# A nanobody against a clostridial DUF2922 protein

The surface this nanobody covers is built from a β-strand with exposed backbone, a neighbouring helix, and the loops that follow each. It belongs to a DUF2922 domain-containing protein from Clostridia, and the sequence may be just one domain of that protein.

Target: MASRLEMVFITEGGGRFRISVADPRPDLTAEEVESAMNEVIAKNIFSSRTGDASAILSARIVTTETAELITP

Starting nanobody: QVQLQESGGGLVQPGGSLRLSCAASGSSFRILTAGWYRQAPGKQREQVATILSSSFILYADSVKGRFTISRDNAKNTVYLQMNSLKPEDTAVYYCNAQFRLRSGGEEESWGQGTQVTVSS

Backbone model:
Amino acid sequence: MASRLEMVFITEGGGRFRISVADPRPDLTAEEVESAMNEVIAKNIFSSRTGDASAILSARIVTTETAELITP
Amino acid sequence: QVQLQESGGGLVQPGGSLRLSCAASGSSFRILTAGWYRQAPGKQREQVATILSSSFILYADSVKGRFTISRDNAKNTVYLQMNSLKPEDTAVYYCNAQFRLRSGGEEESWGQGTQVTVSS
């Protein structure tokens, strides 16, 4: 089972900017993620084509399971 | 395409130290997130450390206080300082990073891995 943390921001020019983390630790909390995203915004750490990240849009854990029905 | 190359693995005694390096190369890009992951034989790959910025870093509980992740954006290189190494730290260590490309969009790359063995 593989997972990803996807953090999406709204930028100053109205676009979107996504930061991903592969296989985050299983006890990662929403509070930790929100704190990280707010810091990205407050410090203007990353720029995009439509400006700096200006607001949080969403954060999600996406989990993918694969069941091999026929083993290679 | 951005490529990642790990270095710094090897054999070390318990209590010893190693410093892993992960150099990113390719045409115009920025590192967004970077991290170190490890996989021991017969186990699933696990997150060891991830850095989003100099002020936000995630560590696995099993390595807190012993390992330190850092990045040098001028050199496009990510480091993992591993201190107080234990036999259970034995694994292949992989570098992972997400990049923002000049052409637009985001891409993810994995290195090929470097073996770390902690044994007397």

All structures and changes in binding described here are computed, not measured. Numbering runs sequentially along each chain, without an antibody scheme. Each round makes substitutions in the nanobody and compares the variant with the parent sequence, the best design so far.

## The strand and its adjoining loop

Round 1 combines T50Y in CDR2 with Q98E in CDR3, and predicted affinity declines relative to the parent sequence. In the parent, T50 rests against target V21, while Q98 lies over target I19 and S20 and hydrogen-bonds to the S20 backbone. The variant cannot be placed reliably, so we cannot tell whether the added bulk or the charge is responsible.

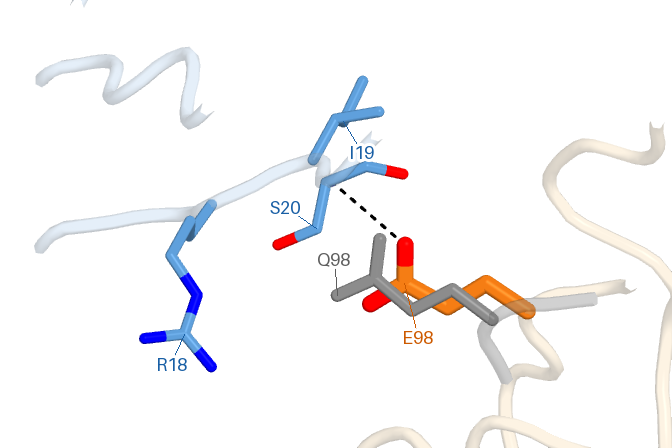
Q98E beside target R18, I19 and S20, with the old side chain gray, the new one orange and the target's residues blue. Here and below, any dashes link polar atoms that lie close in one sampled model; the text follows the consensus of the predictions, so the two can differ.

Round 2 tries L58Q in CDR2, and variant and parent are predicted to bind about equally. The leucine touches target L28; the glutamine instead lies along target P24 and R25, its amide suited to hydrogen-bonding with the R25 backbone. Framework Q47 also replaces Y37 as partner to the target's A22 backbone. It looks like an even trade.

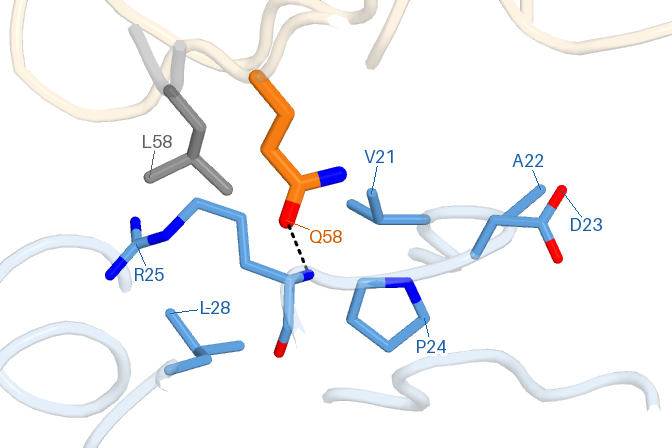
L58Q near target P24, R25 and L28.

Round 3 joins T50Y, L58Q and Q98E, and computed binding is judged far worse. Again there is no trustworthy pose to compare with the old contacts at target I19, S20, V21 and L28. Glutamine at 58 evidently does not rescue the other pair.

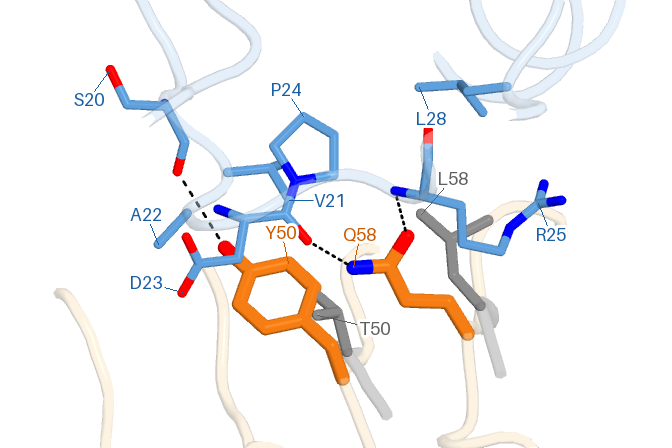
L58Q and T50Y along target S20 to R25 and L28.

## The hydrophobic patch and the helix

With L32K, L52R and R100Y in round 4, predicted binding drops sharply. In the parent, L32 of CDR1 covers target F17 and F46, L52 of CDR2 meets target I19, V40 and F46, and R100 of CDR3 leans on target F17. The variant finds no convincing pose. Burying positive charges in this greasy patch is a plausible cause, though no substitution is tested separately.

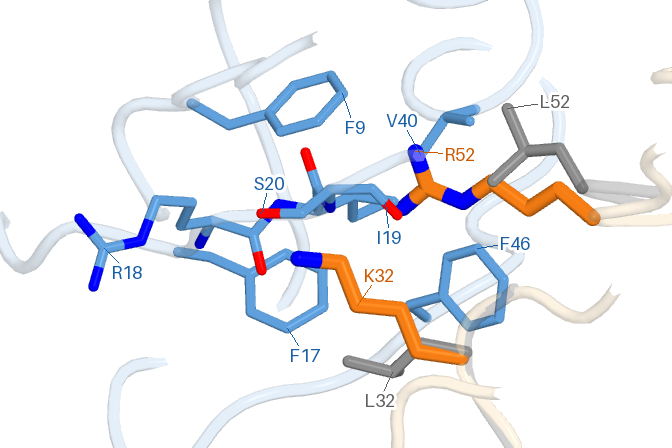
L52R and L32K, laid onto the parent's pose, near target F17, I19, V40 and F46.

In round 5, the modelled effect of S53I with L58Q is binding comparable to the parent's. S53 in CDR2 only grazes target I45, whereas isoleucine presents a hydrophobic surface to A36, E39 and V40 of the target helix. Q58 hydrogen-bonds to the backbone of target D23 and R25. Lost contacts, from Y37 to target A22 and from T50 to target V21, may offset these gains.

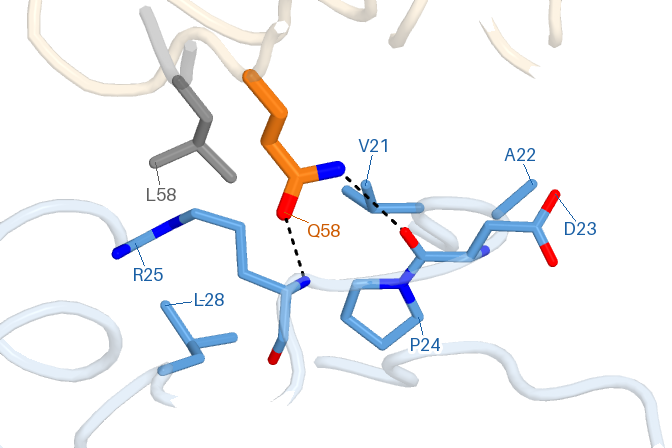
L58Q beside target D23, P24 and R25.

Round 6 pairs L32P with S103G in CDR3, and affinity falls in silico. L32 had covered target F17 and F46, and the S103 backbone had hydrogen-bonded to target R49. Proline could distort CDR1 and glycine could loosen CDR3, but without a dependable pose both remain conjecture.

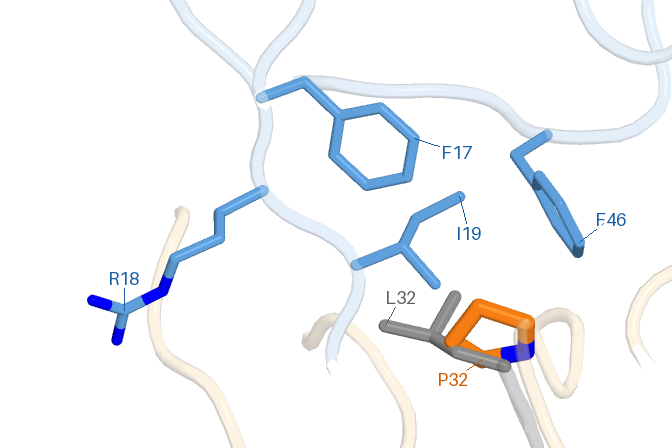
L32P near target F17, I19 and F46.

Round 7 brings together S53I, L58Q and Q98E, and the variant is predicted to bind tighter. All three enter the parent sequence. The pose shifts: I53 extends along the target helix to K43, Q58 holds the target's D23 and R25 backbone, and Y37 hydrogen-bonds to target D23. Only Q98E distinguishes this variant from round 5, so it tips the balance in this background. Yet E98 merely brushes target S20, where glutamine made a hydrogen bond, so its own contacts do not explain the gain.

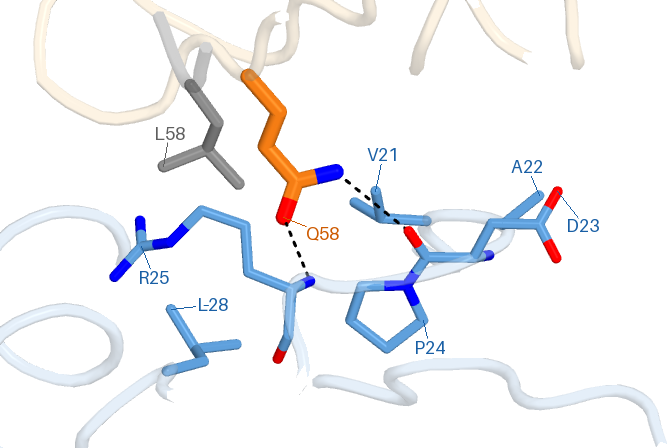
L58Q against target D23, P24 and R25.

Round 8 tests T50Y alone, and its modelled binding is judged much worse. T50 now only skims target V21 and A22, and the tyrosine variant has no reliable pose. The ring may be hard to accommodate with the surrounding loops as they stand.

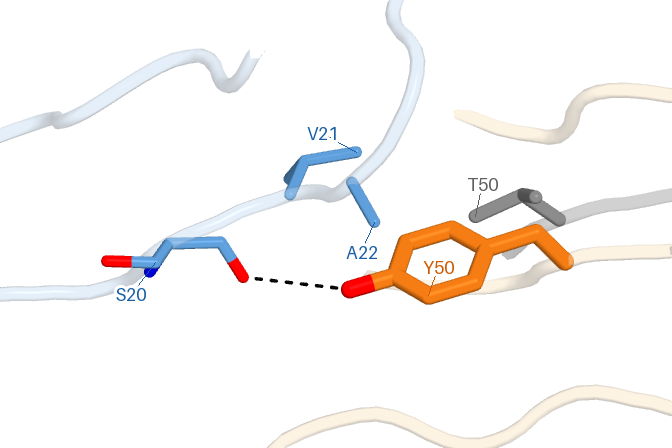
T50Y facing target S20, V21 and A22.

## CDR1 and the loop beyond the helix

With R30D in round 9, predicted binding stays flat. R30 lies against target S47 and hydrogen-bonds to its backbone; aspartate keeps a backbone bond and also bonds to the serine side chain. Positive charge seems unnecessary here.

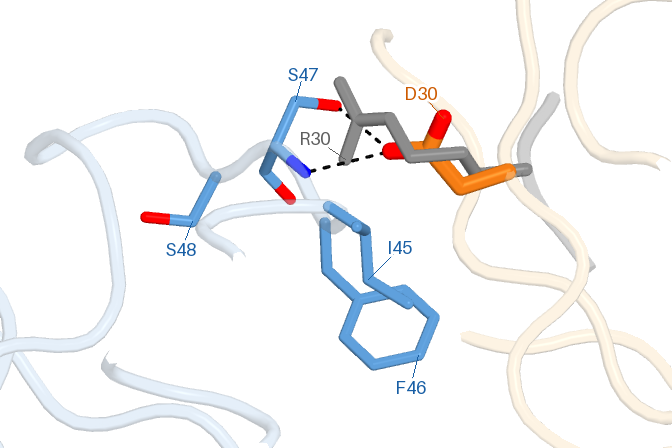
R30D beside target F46, S47 and S48.

In round 10, R30S leaves computed affinity comparable to the parent's. Serine makes no lasting contact with the target, which suggests that arginine's hold on target S47 is worth little.

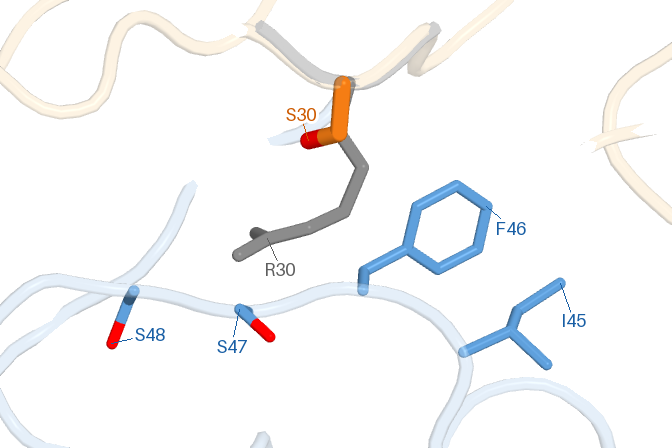
R30S near target F46, S47 and S48.

Round 11 tries R30G, and predicted affinity improves, making this the parent sequence. Glycine also gives up target S47, but neighbouring F29 now settles against target S47, S48 and R49. Since shortening to serine does not help, glycine's backbone freedom is probably what lets CDR1 rearrange.

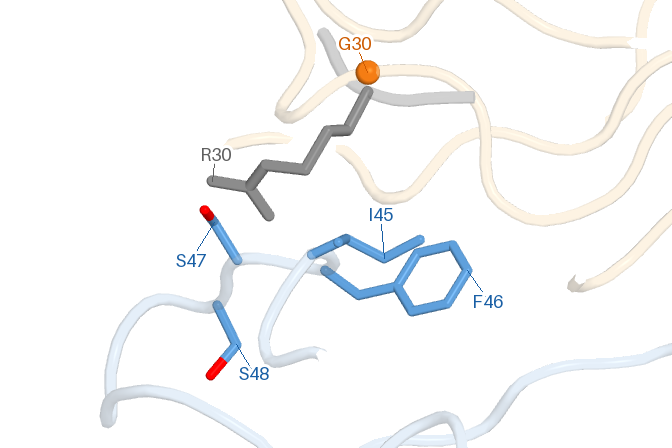
R30G near the target loop from I45 to S48.

## CDR2 and CDR3 across the strand

Round 12 combines S28D in CDR1 with T50Y, and the variant is predicted to bind far more weakly. Position 28 has no stable target contact as either residue. Y50 reaches further than threonine, meeting target V21 and hydrogen-bonding to the S20 backbone, but F29 loses the target's S47–R49 loop. The local gain may come at the expense of fit elsewhere.

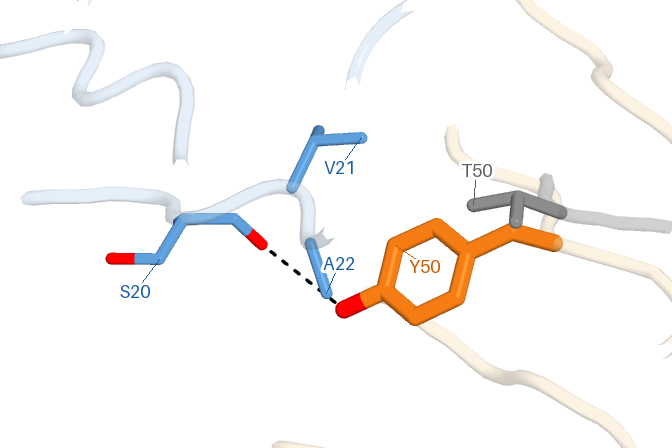
T50Y beside target S20, V21 and A22.

Round 13 pairs F29L with F56Y, and computed binding is judged equivalent. L29 keeps only target S48, so phenylalanine's wider contact may not be essential. In CDR2, Y56 touches the same target residues as F56, namely L5, V21, L28 and A36, and the hydroxyl appears tolerated.

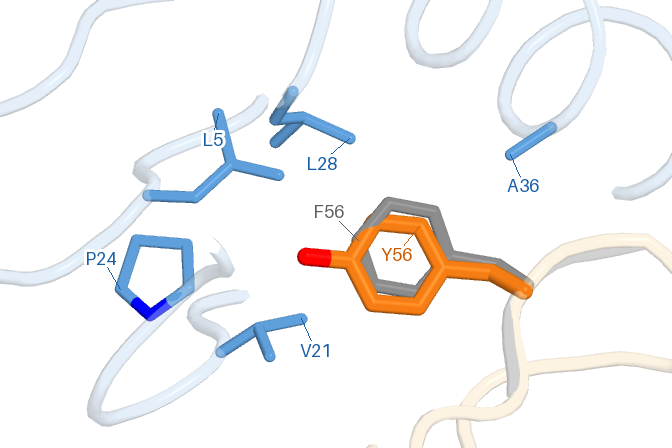
F56Y among target L5, V21, L28 and A36.

With T50Y alone on the current parent in round 14, predicted binding is steeply down. Y50 again meets target V21 and the S20 backbone, and F29 again leaves its target loop. New hydrogen bonds from R100 and R102 to target S48 and R49 do not compensate. S28D is therefore not needed to explain round 12.

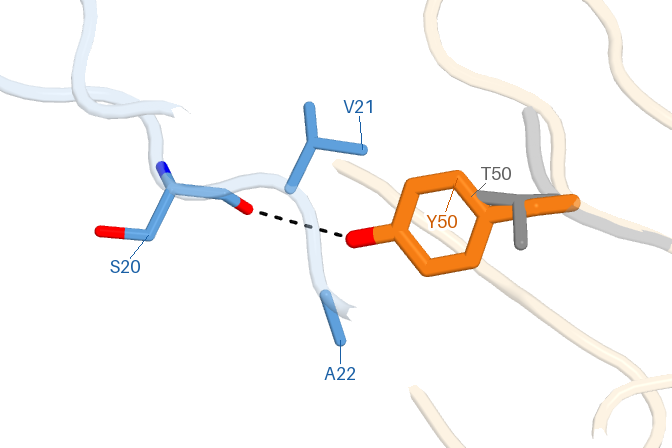
T50Y next to target S20, V21 and A22.

In round 15, the modelled effect of T50Y with S54P is improved binding, and both join the parent sequence. Y50 now lies against target V21 and A22, without the S20 hydrogen bond, and F29 is not dislodged. P54 gives up serine's hydrogen bonds to target E39 and K43 and has no stable contact itself. Set against round 14, proline makes the difference, perhaps by shaping CDR2 so that the ring fits. S54P is not tested alone.

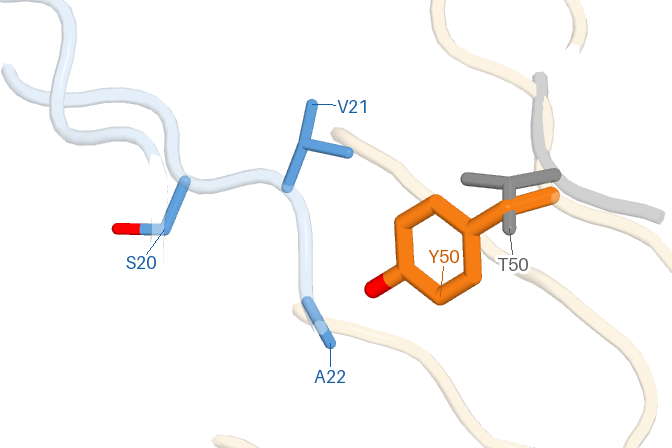
T50Y alongside target S20, V21 and A22.

Round 16 makes F99V and L101Y in CDR3, and affinity in silico is on par with the parent's. Neither position engages the target consistently before or after, which probably explains the indifference.

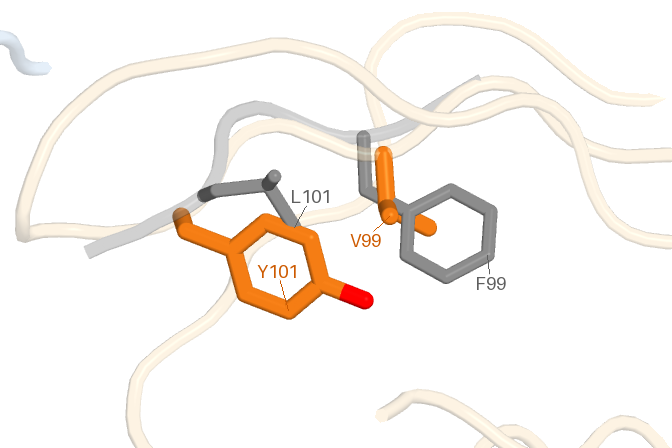
F99V and L101Y, with no target residue close enough to draw.

Round 17 combines Y50T, I53L and E106Q, and the variant is predicted to bind far more weakly. Threonine scarcely reaches target V21, while L53 keeps isoleucine's helix contacts. In CDR3, Q106 trades a salt bridge with target R18 for a hydrogen bond to its backbone. The parent's salt bridge from E98 to target R4 also disappears, as do hydrogen bonds to target D23. Lost packing and lost charge pairing could both contribute.

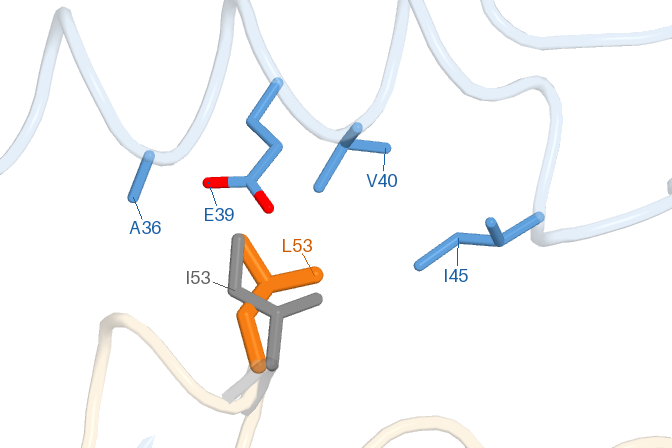
I53L against target A36, E39 and V40.

## The interface as a whole

The best design is the round 15 variant, carrying R30G, T50Y, S53I, S54P, L58Q and Q98E. It is predicted to bind far better than the starting nanobody, with a confidently modelled interface.

Its sequence: QVQLQESGGGLVQPGGSLRLSCAASGSSFGILTAGWYRQAPGKQREQVAYILIPSFIQYADSVKGRFTISRDNAKNTVYLQMNSLKPEDTAVYYCNAEFRLRSGGEEESWGQGTQVTVSS

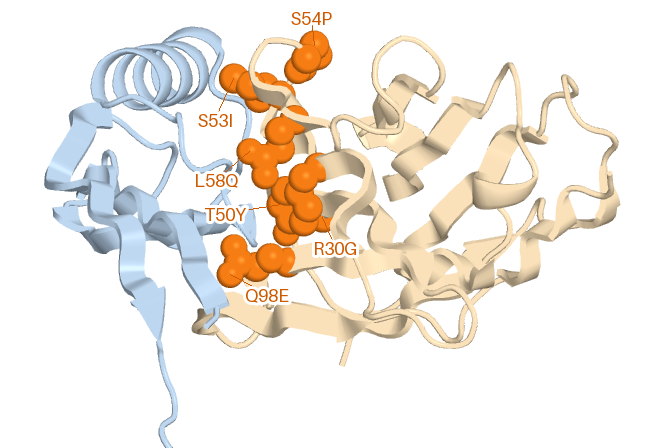
The whole final complex, target pale blue and binder pale orange, with side chains that differ from the start as orange spheres.

The predictions favor hydrophobic cover in the middle of this surface: binder L32 and L52 over the patch formed by target F17, I19 and F46, an aliphatic residue at 53 on the helix, and an aromatic at 56 by target L28 and A36. Polar partners suit the exposed backbone, with binder T33 bonding to target S20, Q47 to A22, and Q58 to D23 and R25. Glutamates at binder 98 and 106 complement target R4 and R18.

Loop shape appears to matter too. The predictions favor glycine at binder 30, and tyrosine at 50 only alongside proline at 54. They argue against that tyrosine on its own and, less firmly because these substitutions come in groups, against charges at 32 and 52, proline at 32, and neutralizing E106.